Student: The target is subunit C of methyl-coenzyme M reductase from Methanobacteriaceae, or possibly one domain of it: MYKILLFSGGLYKYDLLVEHVDDVGGLIIQKDSLQISRNTSFLREEIKVLLIIPSNEISSVRSLAKEIKGEIEELELEEPIREKLLKSLKIYDILSKSNSWLNKESIENRIDEEEELTSNINAKKKDDIPKVEECLELMSTLEIVQRRQKNNEFEYCIVLEEKK

The starting antibody Fv is: VH: QVQLVQSGAEVKKPGSSVKVSCKASGYGFSFLSMNWVRQAPGQGLEWMGRVYPLFGTTDYAEKFKKRVTITADKSTSTAYMELSSLRSEDTAVYYCARERRSDNALGYWGQGTLVTVSS VL: EIVLTQSPDFQSVTPKEKVTITCSANSAILYIYWYQQKPDQSPKLWVHGTSNRASGVPSRFSGSGSGTDFTLTINSLEAEDAATYYCHHNSINTSTFGGGTKVEIK

In silico complex, binder last:
């Protein structure tokens, strides 16, 4: 099970957060920077970082955030948004493991295959499950996947360039 | 800190089996695949297979598919690689390796286990 | 099935000189990974996502490439860089290493 966290802080030892998130099997979804300058040449850059962290590692992430002069907030998202982000994580895993560009249908097929292998298929609610297209739109907006058009069809892969 | 600690060196006879363990700590064991890679003396790295501990699903390299069994015990956070019908060419160092969450590169490696197959 | 062919197999290079290691795939792939291995040690992730240096890897190392052709470059060889370097492709169906490139100090 995963939790969605928001880190707020500066760039002071931020590389330690990146390393620890990877160590514990988490993911950095988004990093936003806001440069604060009030007419001085010495400024402080503030960042907001959206993290997905295994539930049993929340305390270790919180402790590290404090060490690097940042703060952790656990985000309590409304269920439709939370479910979309968690399904987006599943799509991210599929794209990451494929090491190739995939279209929506290929992603959908792999989700269906994984659900057959892993679980109880009593969930008959097609309309209650966030659509893959909606998740891909969110992930593209968050810049954790990239999109290209080929033969009038969109294809997706993960963004591998580290965000600075 | 992520640590992968493997079982000790083994000497085996041709035709027997070996089971190497890899104890993981410092991360959520169930969420990331554990890979097995071997290296014969003076040779390159050779991927053998992996296990996804959450449900125990596996991928095997074609070369090893009929002789290798890779398993995971979530309760002890330990992965195992068992290679049967050993031959002298199976003499190698066997590594476990965990992938990175973000891009599946093999970021974390065990210390290696030497398996010597000789009569 | 992806096959990775590294070149050269072996390279003896004068200190401070440039080292170029190539990795060629038999069909197009998105990502390549590089590992450094010293004698009697486990491999270490060196470059991931084709061009991203792993933590602690000196800036003299750079990775590049796309499609079927990928390169690891050491722009000024240091003594501690003497090692064997492996390229690697990893996907849901397959995982494969190149044959390795041993780099020595001349």
């Amino acid at each position: 099970m995963y939790k969605i966290l928001l880190f707020s802080g500066g760039l002071y030892k931020y590389d330690l957060l990146v390393e620890h998130v990877d160590d514990v099997g988490g993911l950095i979804i988004q990093k936003d920077s806001l440069q604060i300058s009030r007419n001085t040449s010495f400024l402080r850059e503030e960042i907001k970082v959206l993290l997905i962290i295994p539930s049993n590692e929340i305390s270790s992430v919180r402790s590290l955030a404090k060490e690097i002069k940042g703060e952790i907030e656990e985000l309590e998202l409304e269920e439709p948004i939370r479910e979309k982000l968690l399904k987006s994580l599943k799509i991210y895993d599929i794209l990451s493991k494929s090491n190739s560009w995939l279209n929506k249908e290929s992603i959908e097929n792999r989700i269906d295959e994984e659900e057959e292998l892993t679980s109880n298929i009593n969930a008959k609610k097609k309309d209650d499950i966030p659509k893959v297209e909606e998740c891909l739109e969110l992930m593209s907006t968050l810049e954790i996947v990239q999109r290209r058009q080929k033969n009038n069809e969109f294809e997706y892969c993960i963004v591998l360039e580290e965000k600075k | 800190q992520v640590q992968l600690v493997q079982s000790g060196a083994e000497v085996k006879k041709p035709g027997s089996s070996v089971k190497v363990s890899c104890k993981a700590s410092g991360y959520g064991f169930s969420f990331l695949s554990m890979n097995w890679v071997r290296q014969a003396p003076g040779q390159g790295l050779e991927w053998m297979g992996r296990v996804y501990p959450l449900f125990g699903t596996t991928d095997y390299a074609e070369k090893f598919k009929k002789r290798v069994t890779i398993t995971a015990d979530k309760s002890t956070s330990t992965a195992y690689m068992e290679l049967s019908s050993l031959r002298s060419e199976d003499t190698a160092v066997y590594y476990c390796a965990r992938e990175r969450r973000s891009d599946n590169a093999l970021g974390y490696w065990g210390q290696g286990t030497l398996v010597t197959v000789s009569s | 099935e992806i096959v990775l062919t590294q070149s050269p197999d072996f390279q003896s290079v004068t200190p401070k000189e440039k080292v170029t290691i190539t990795c060629s795939a038999n069909s197009a792939i998105l990502y390549i990974y590089w590992y450094q291995q010293k004698p009697d040690q486990s491999p270490k992730l060196w470059v991931h996502g084709t061009s991203n240096r792993a933590s602690g890897v000196p800036s003299r190392f750079s990775g590049s490439g796309s499609g079927t052709d990928f390169t690891l470059t050491i722009n000024s060889l240091e003594a501690e860089d003497a090692a064997t370097y492996y390229c690697h492709h990893n996907s849901i169906n397959t995982s494969t290493f190149g044959g390795g490139t041993k780099v020595e100090i001349k």

Where does it sit?

Tutor: Across an acidic helix bearing D22 and D23, the stretch from Y92 to W101, and the tail around L160. All structures and binding effects here come from prediction, not laboratory measurement. Numbering is sequential along each chain; residues marked heavy or light are the antibody's, and the rest are the target's.

Student: What does heavy F55I + light Y31R do? Heavy F55 rests against T118, while light Y31 touches N99, I158 and L160.

Tutor: It is predicted to be beneficial and becomes the reference. Heavy I55 still meets T118. Light R31 keeps those neighbours and hydrogen-bonds to the S96 backbone instead of the I158 backbone. Arginine's reach may help, but neither substitution is isolated.

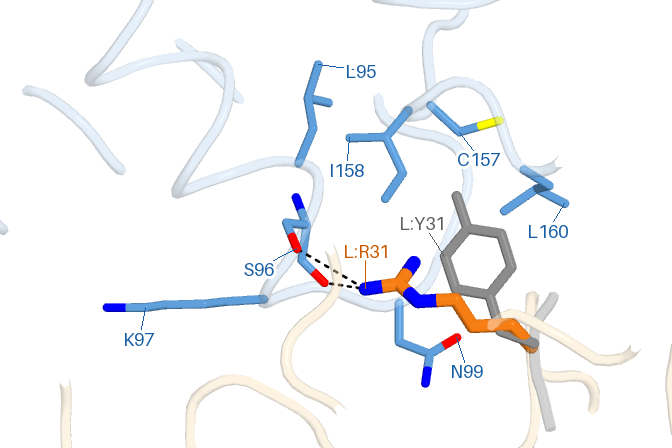
Light Y31R near S96, N99, I158 and L160, with the old side chain gray, the new orange and the target blue. Here and below, any dashes link polar atoms that lie close in one sampled model; some don't hold up in repeat predictions, and the text doesn't count them.

Student: Next is heavy F31W + I55F + Y108R. Heavy F31 touches M1, Y2 and P54, heavy I55 touches T118, and heavy Y108 hydrogen-bonds to D23.

Tutor: This mutant comes out ahead in the prediction, so all three carry forward. Heavy W31 lies against P54, the restored heavy F55 meets T118, and heavy R108 forms salt bridges with E19 and D23. Positive charge plausibly suits that acidic helix.

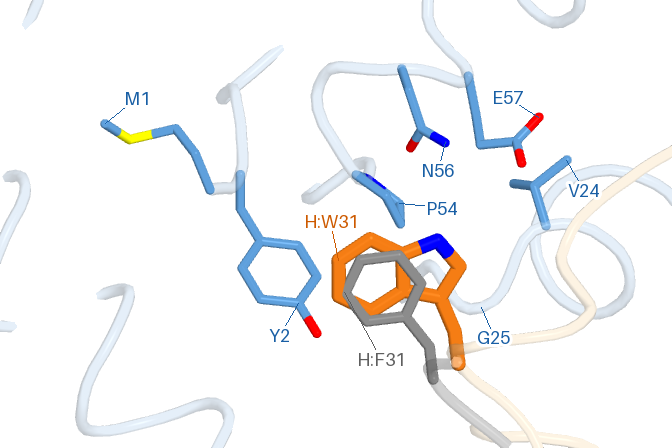
Heavy F31W beside M1, Y2 and P54.

Student: And heavy F55L + heavy R108G + light H89W? The old residues contact T118, the E19 and D23 pair, and N99, respectively.

Tutor: It is predicted to bind much more weakly. Heavy L55 and light W89 keep their partners, but heavy G108 has no lasting contact, and heavy Y27 leaves H20, V24 and S60. Glycine may loosen the loop, or tryptophan may crowd N99.

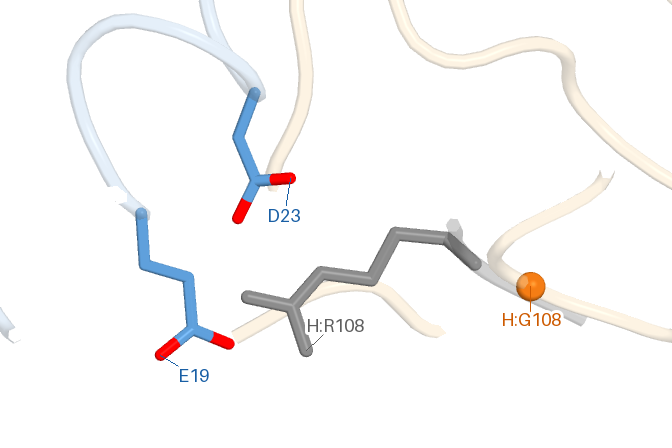
Heavy R108G near E19 and D23.

Student: What about heavy S102A + heavy N104A + light S91N? In CDR-H3, heavy S102 hydrogen-bonds to D22 and Y92, and heavy N104 to S96. Light S91 only grazes K97, S98 and N99.

Tutor: The prediction is neutral, so the reference stays. Heavy A102 keeps the backbone bond to Y92, and light N91 bonds to the N99 backbone. The lost side-chain bonds to D22 and S96 may be dispensable, or offset by that gain.

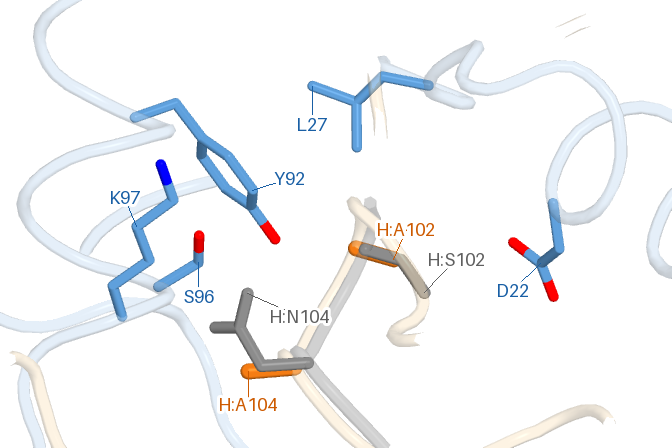
Heavy S102A + N104A near D22, Y92 and S96.

Student: Then heavy L32R + light L30P. Heavy L32 touches D23 and G25. Light L30, in CDR-L1, bonds to N99 through its backbone and nestles against S100, W101, C157 and L160.

Tutor: That is predicted to be strongly deleterious, and no reliable binding arrangement emerges. Proline lacks a backbone NH and could disrupt the pairing with N99, though arginine might also fit poorly against G25.

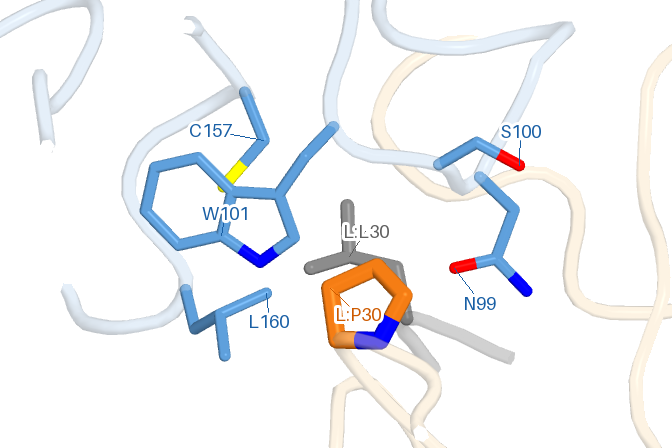
Light L30P by N99, W101 and C157.

Student: How does heavy S102I + light H48K fare? Heavy S102 bonds to D22 and Y92; light H48, in the framework, just brushes E162.

Tutor: It comes out behind in the prediction. Heavy I102 trades the D22 bond for contact with L27. Light K48 gains a salt bridge to E162, but light N52 loses its bond to that residue's backbone. Since alanine appears tolerated at heavy 102, isoleucine's branched bulk is one suspect.

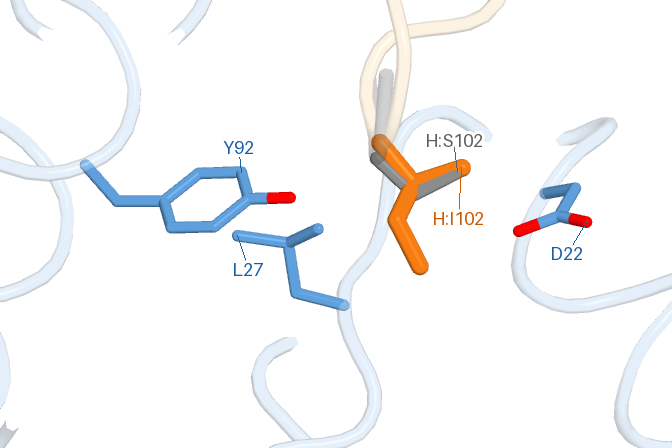
Heavy S102I among D22, L27 and Y92.

Student: Consider heavy Y27F + N104I. The tyrosine lies against H20, V24 and S60, and the asparagine contacts S96 and K97.

Tutor: Predicted binding is about unchanged, and neither is kept. Heavy F27 retains H20 and V24, while heavy I104 touches just K97. Apparently neither the tyrosine hydroxyl nor the asparagine's bond to S96 is essential.

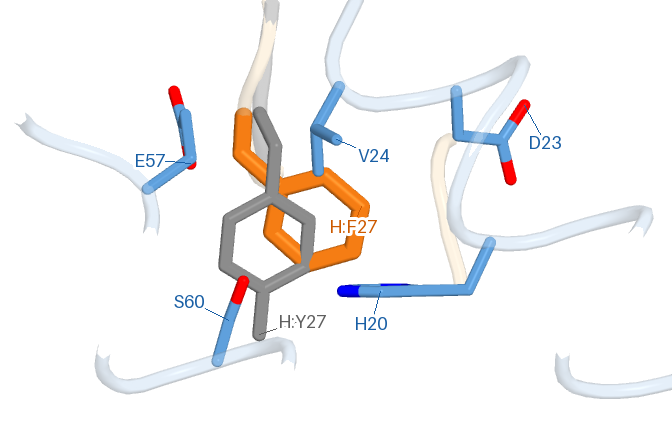
Heavy Y27F near H20, V24 and S60.

Student: What of heavy W31F + heavy S102T + light L30I? The old residues meet P54, then D22 and Y92, then N99 and its surroundings.

Tutor: This mutant is predicted to bind more weakly. Heavy F31 touches M1, Y2 and P54, and heavy T102 loses D22. Light I30 keeps its neighbours but loses the backbone bonds to N99. Both threonine and isoleucine branch close to the backbone, which may strain these loops.

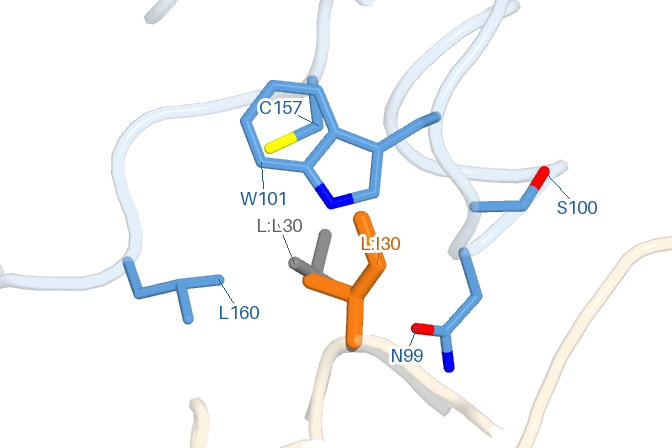
Light L30I by N99, W101 and L160.

Student: Now light R31M + H89E. Light R31 hydrogen-bonds to S96 and N99 and touches L160; light H89, in CDR-L3, leans against N99.

Tutor: The pair is predicted to be beneficial and becomes the reference. Light M31 gives up S96, keeps the backbone bond to N99, and lies against I158 and L160. Light E89 hydrogen-bonds to N99. Methionine likely suits those hydrophobic neighbours and glutamate the amide, though their shares cannot be separated.

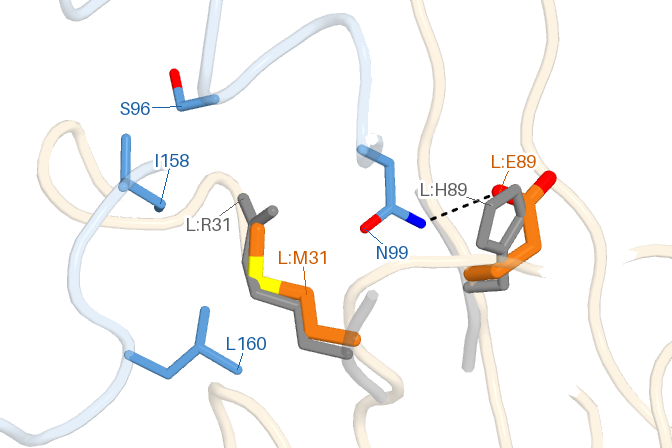
Light R31M + H89E near S96, N99, I158 and L160.

Student: And heavy L32M + heavy R108N + light I92W? Heavy L32 touches G25, heavy R108 pairs with D23, and light I92 contacts K97 and R110.

Tutor: They come out level in the prediction, leaving the reference in place. Heavy M32 makes only glancing contact and heavy N108 loses D23. Light W92 keeps the backbone bond to K97 and adds I94 and E114. Its broader surface may compensate, or the salt bridge may matter less than it looks.

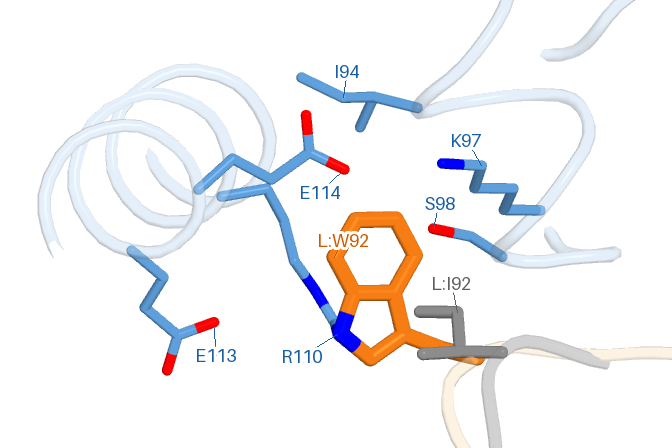
Light I92W near I94, K97, R110 and E114.

Student: What happens with light G49A + E89T? Light G49 hardly reaches L160, and light E89 bonds to N99.

Tutor: This is predicted to be neutral and is not carried forward. Light A49 stays marginal, and light T89 also bonds to N99. That suggests light 89 benefits from hydrogen bonding more than from negative charge.

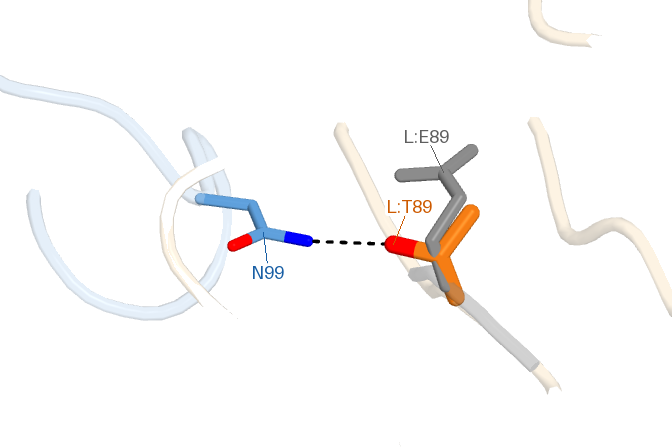
Light E89T beside N99.

Student: How about heavy Y52W + light H48Y? The old residues only skim K97 and E162, respectively.

Tutor: The prediction puts it behind the reference. Heavy W52 finds no stable partner. Light Y48 hydrogen-bonds to E162, but heavy R100 loses its salt bridge there. As with lysine, a new contact from light 48 may simply displace an existing one.

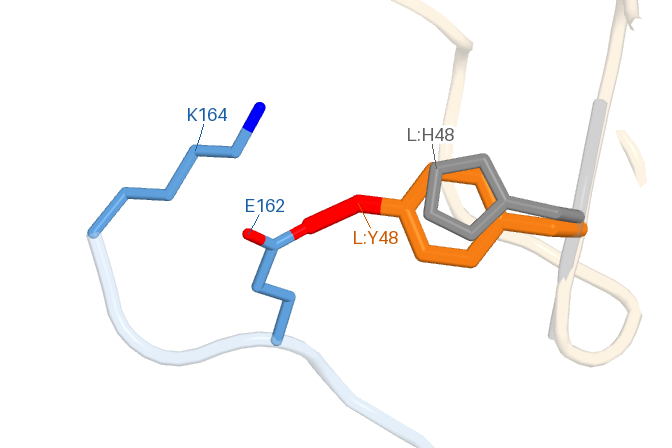
Light H48Y near E162 and K164.

Student: Take heavy R108Y + light L30R. Heavy R108 pairs with D23, and light L30 touches N99, C157 and L160.

Tutor: Binding is predicted to be far weaker, with no dependable placement of the antibody. Tyrosine at heavy 108 is compatible with the starting complex, so suspicion falls on light R30, which would put a charge into a largely hydrophobic spot.

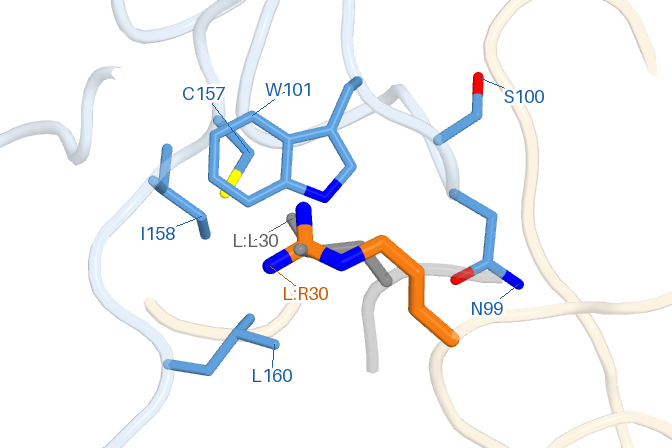
Light L30R by N99, W101, C157 and L160.

Student: And heavy R101K + light L30F? Heavy R101 bonds to Y2 and the G25 backbone, touches L89 and pairs with D93. Light L30 still sits by N99, C157 and L160.

Tutor: The combination is predicted to be deleterious. Heavy K101 keeps the D93 salt bridge but loses L89 and the bonds to Y2 and G25, probably because lysine cannot match arginine's spread of donors. Light F30 keeps its N99 bonds and widens its contacts, yet light N52 loses its bond to E162, so the ring may contribute too.

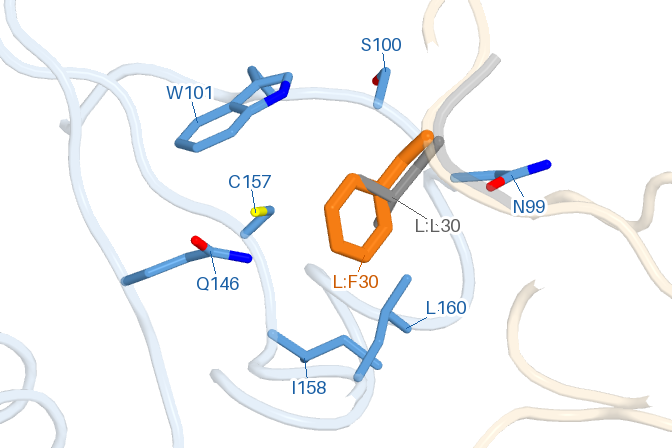
Light L30F among N99, W101, C157 and I158.

Student: Which design is best overall?

Tutor: The reference established by light R31M + H89E, which is predicted to bind far more tightly than the start, with a confidently modelled interface. Relative to the start, it carries heavy F31W + heavy Y108R + light Y31M + light H89E: VH: QVQLVQSGAEVKKPGSSVKVSCKASGYGFSWLSMNWVRQAPGQGLEWMGRVYPLFGTTDYAEKFKKRVTITADKSTSTAYMELSSLRSEDTAVYYCARERRSDNALGRWGQGTLVTVSS VL: EIVLTQSPDFQSVTPKEKVTITCSANSAILMIYWYQQKPDQSPKLWVHGTSNRASGVPSRFSGSGSGTDFTLTINSLEAEDAATYYCHENSINTSTFGGGTKVEIK

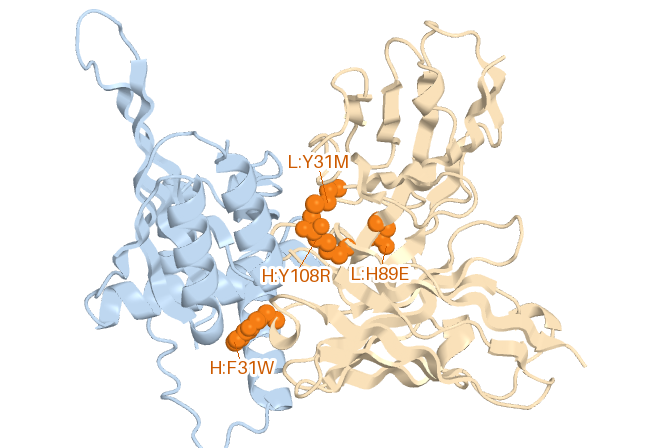
The final complex, with the target pale blue, the antibody pale orange and side chains that differ from the start as orange spheres.

Student: So what does this target want?

Tutor: Substitutions come in groups, so single-position preferences are inferences. Around N99, the predictions favor preserved backbone bonds from light 30, 31 and 90, with leucine at light 30, methionine at light 31 against I158 and L160, and a modest hydrogen-bonding side chain at light 89.

For the acidic residues they favor arginines: heavy R100 for D22 and E162, heavy R101 for D93 and, less certainly, heavy R108 for D23. Aromatic rings suit heavy 27 by V24 and heavy 31 by P54, where tryptophan is favored. Heavy 102 seems best kept small and unbranched, while heavy 104 is permissive.

They argue against replacing light L30, especially with proline or arginine, and against reaching for E162 from light 48. Glycine at heavy 108, tryptophan at light 89 and arginine at heavy 32 are also suspect.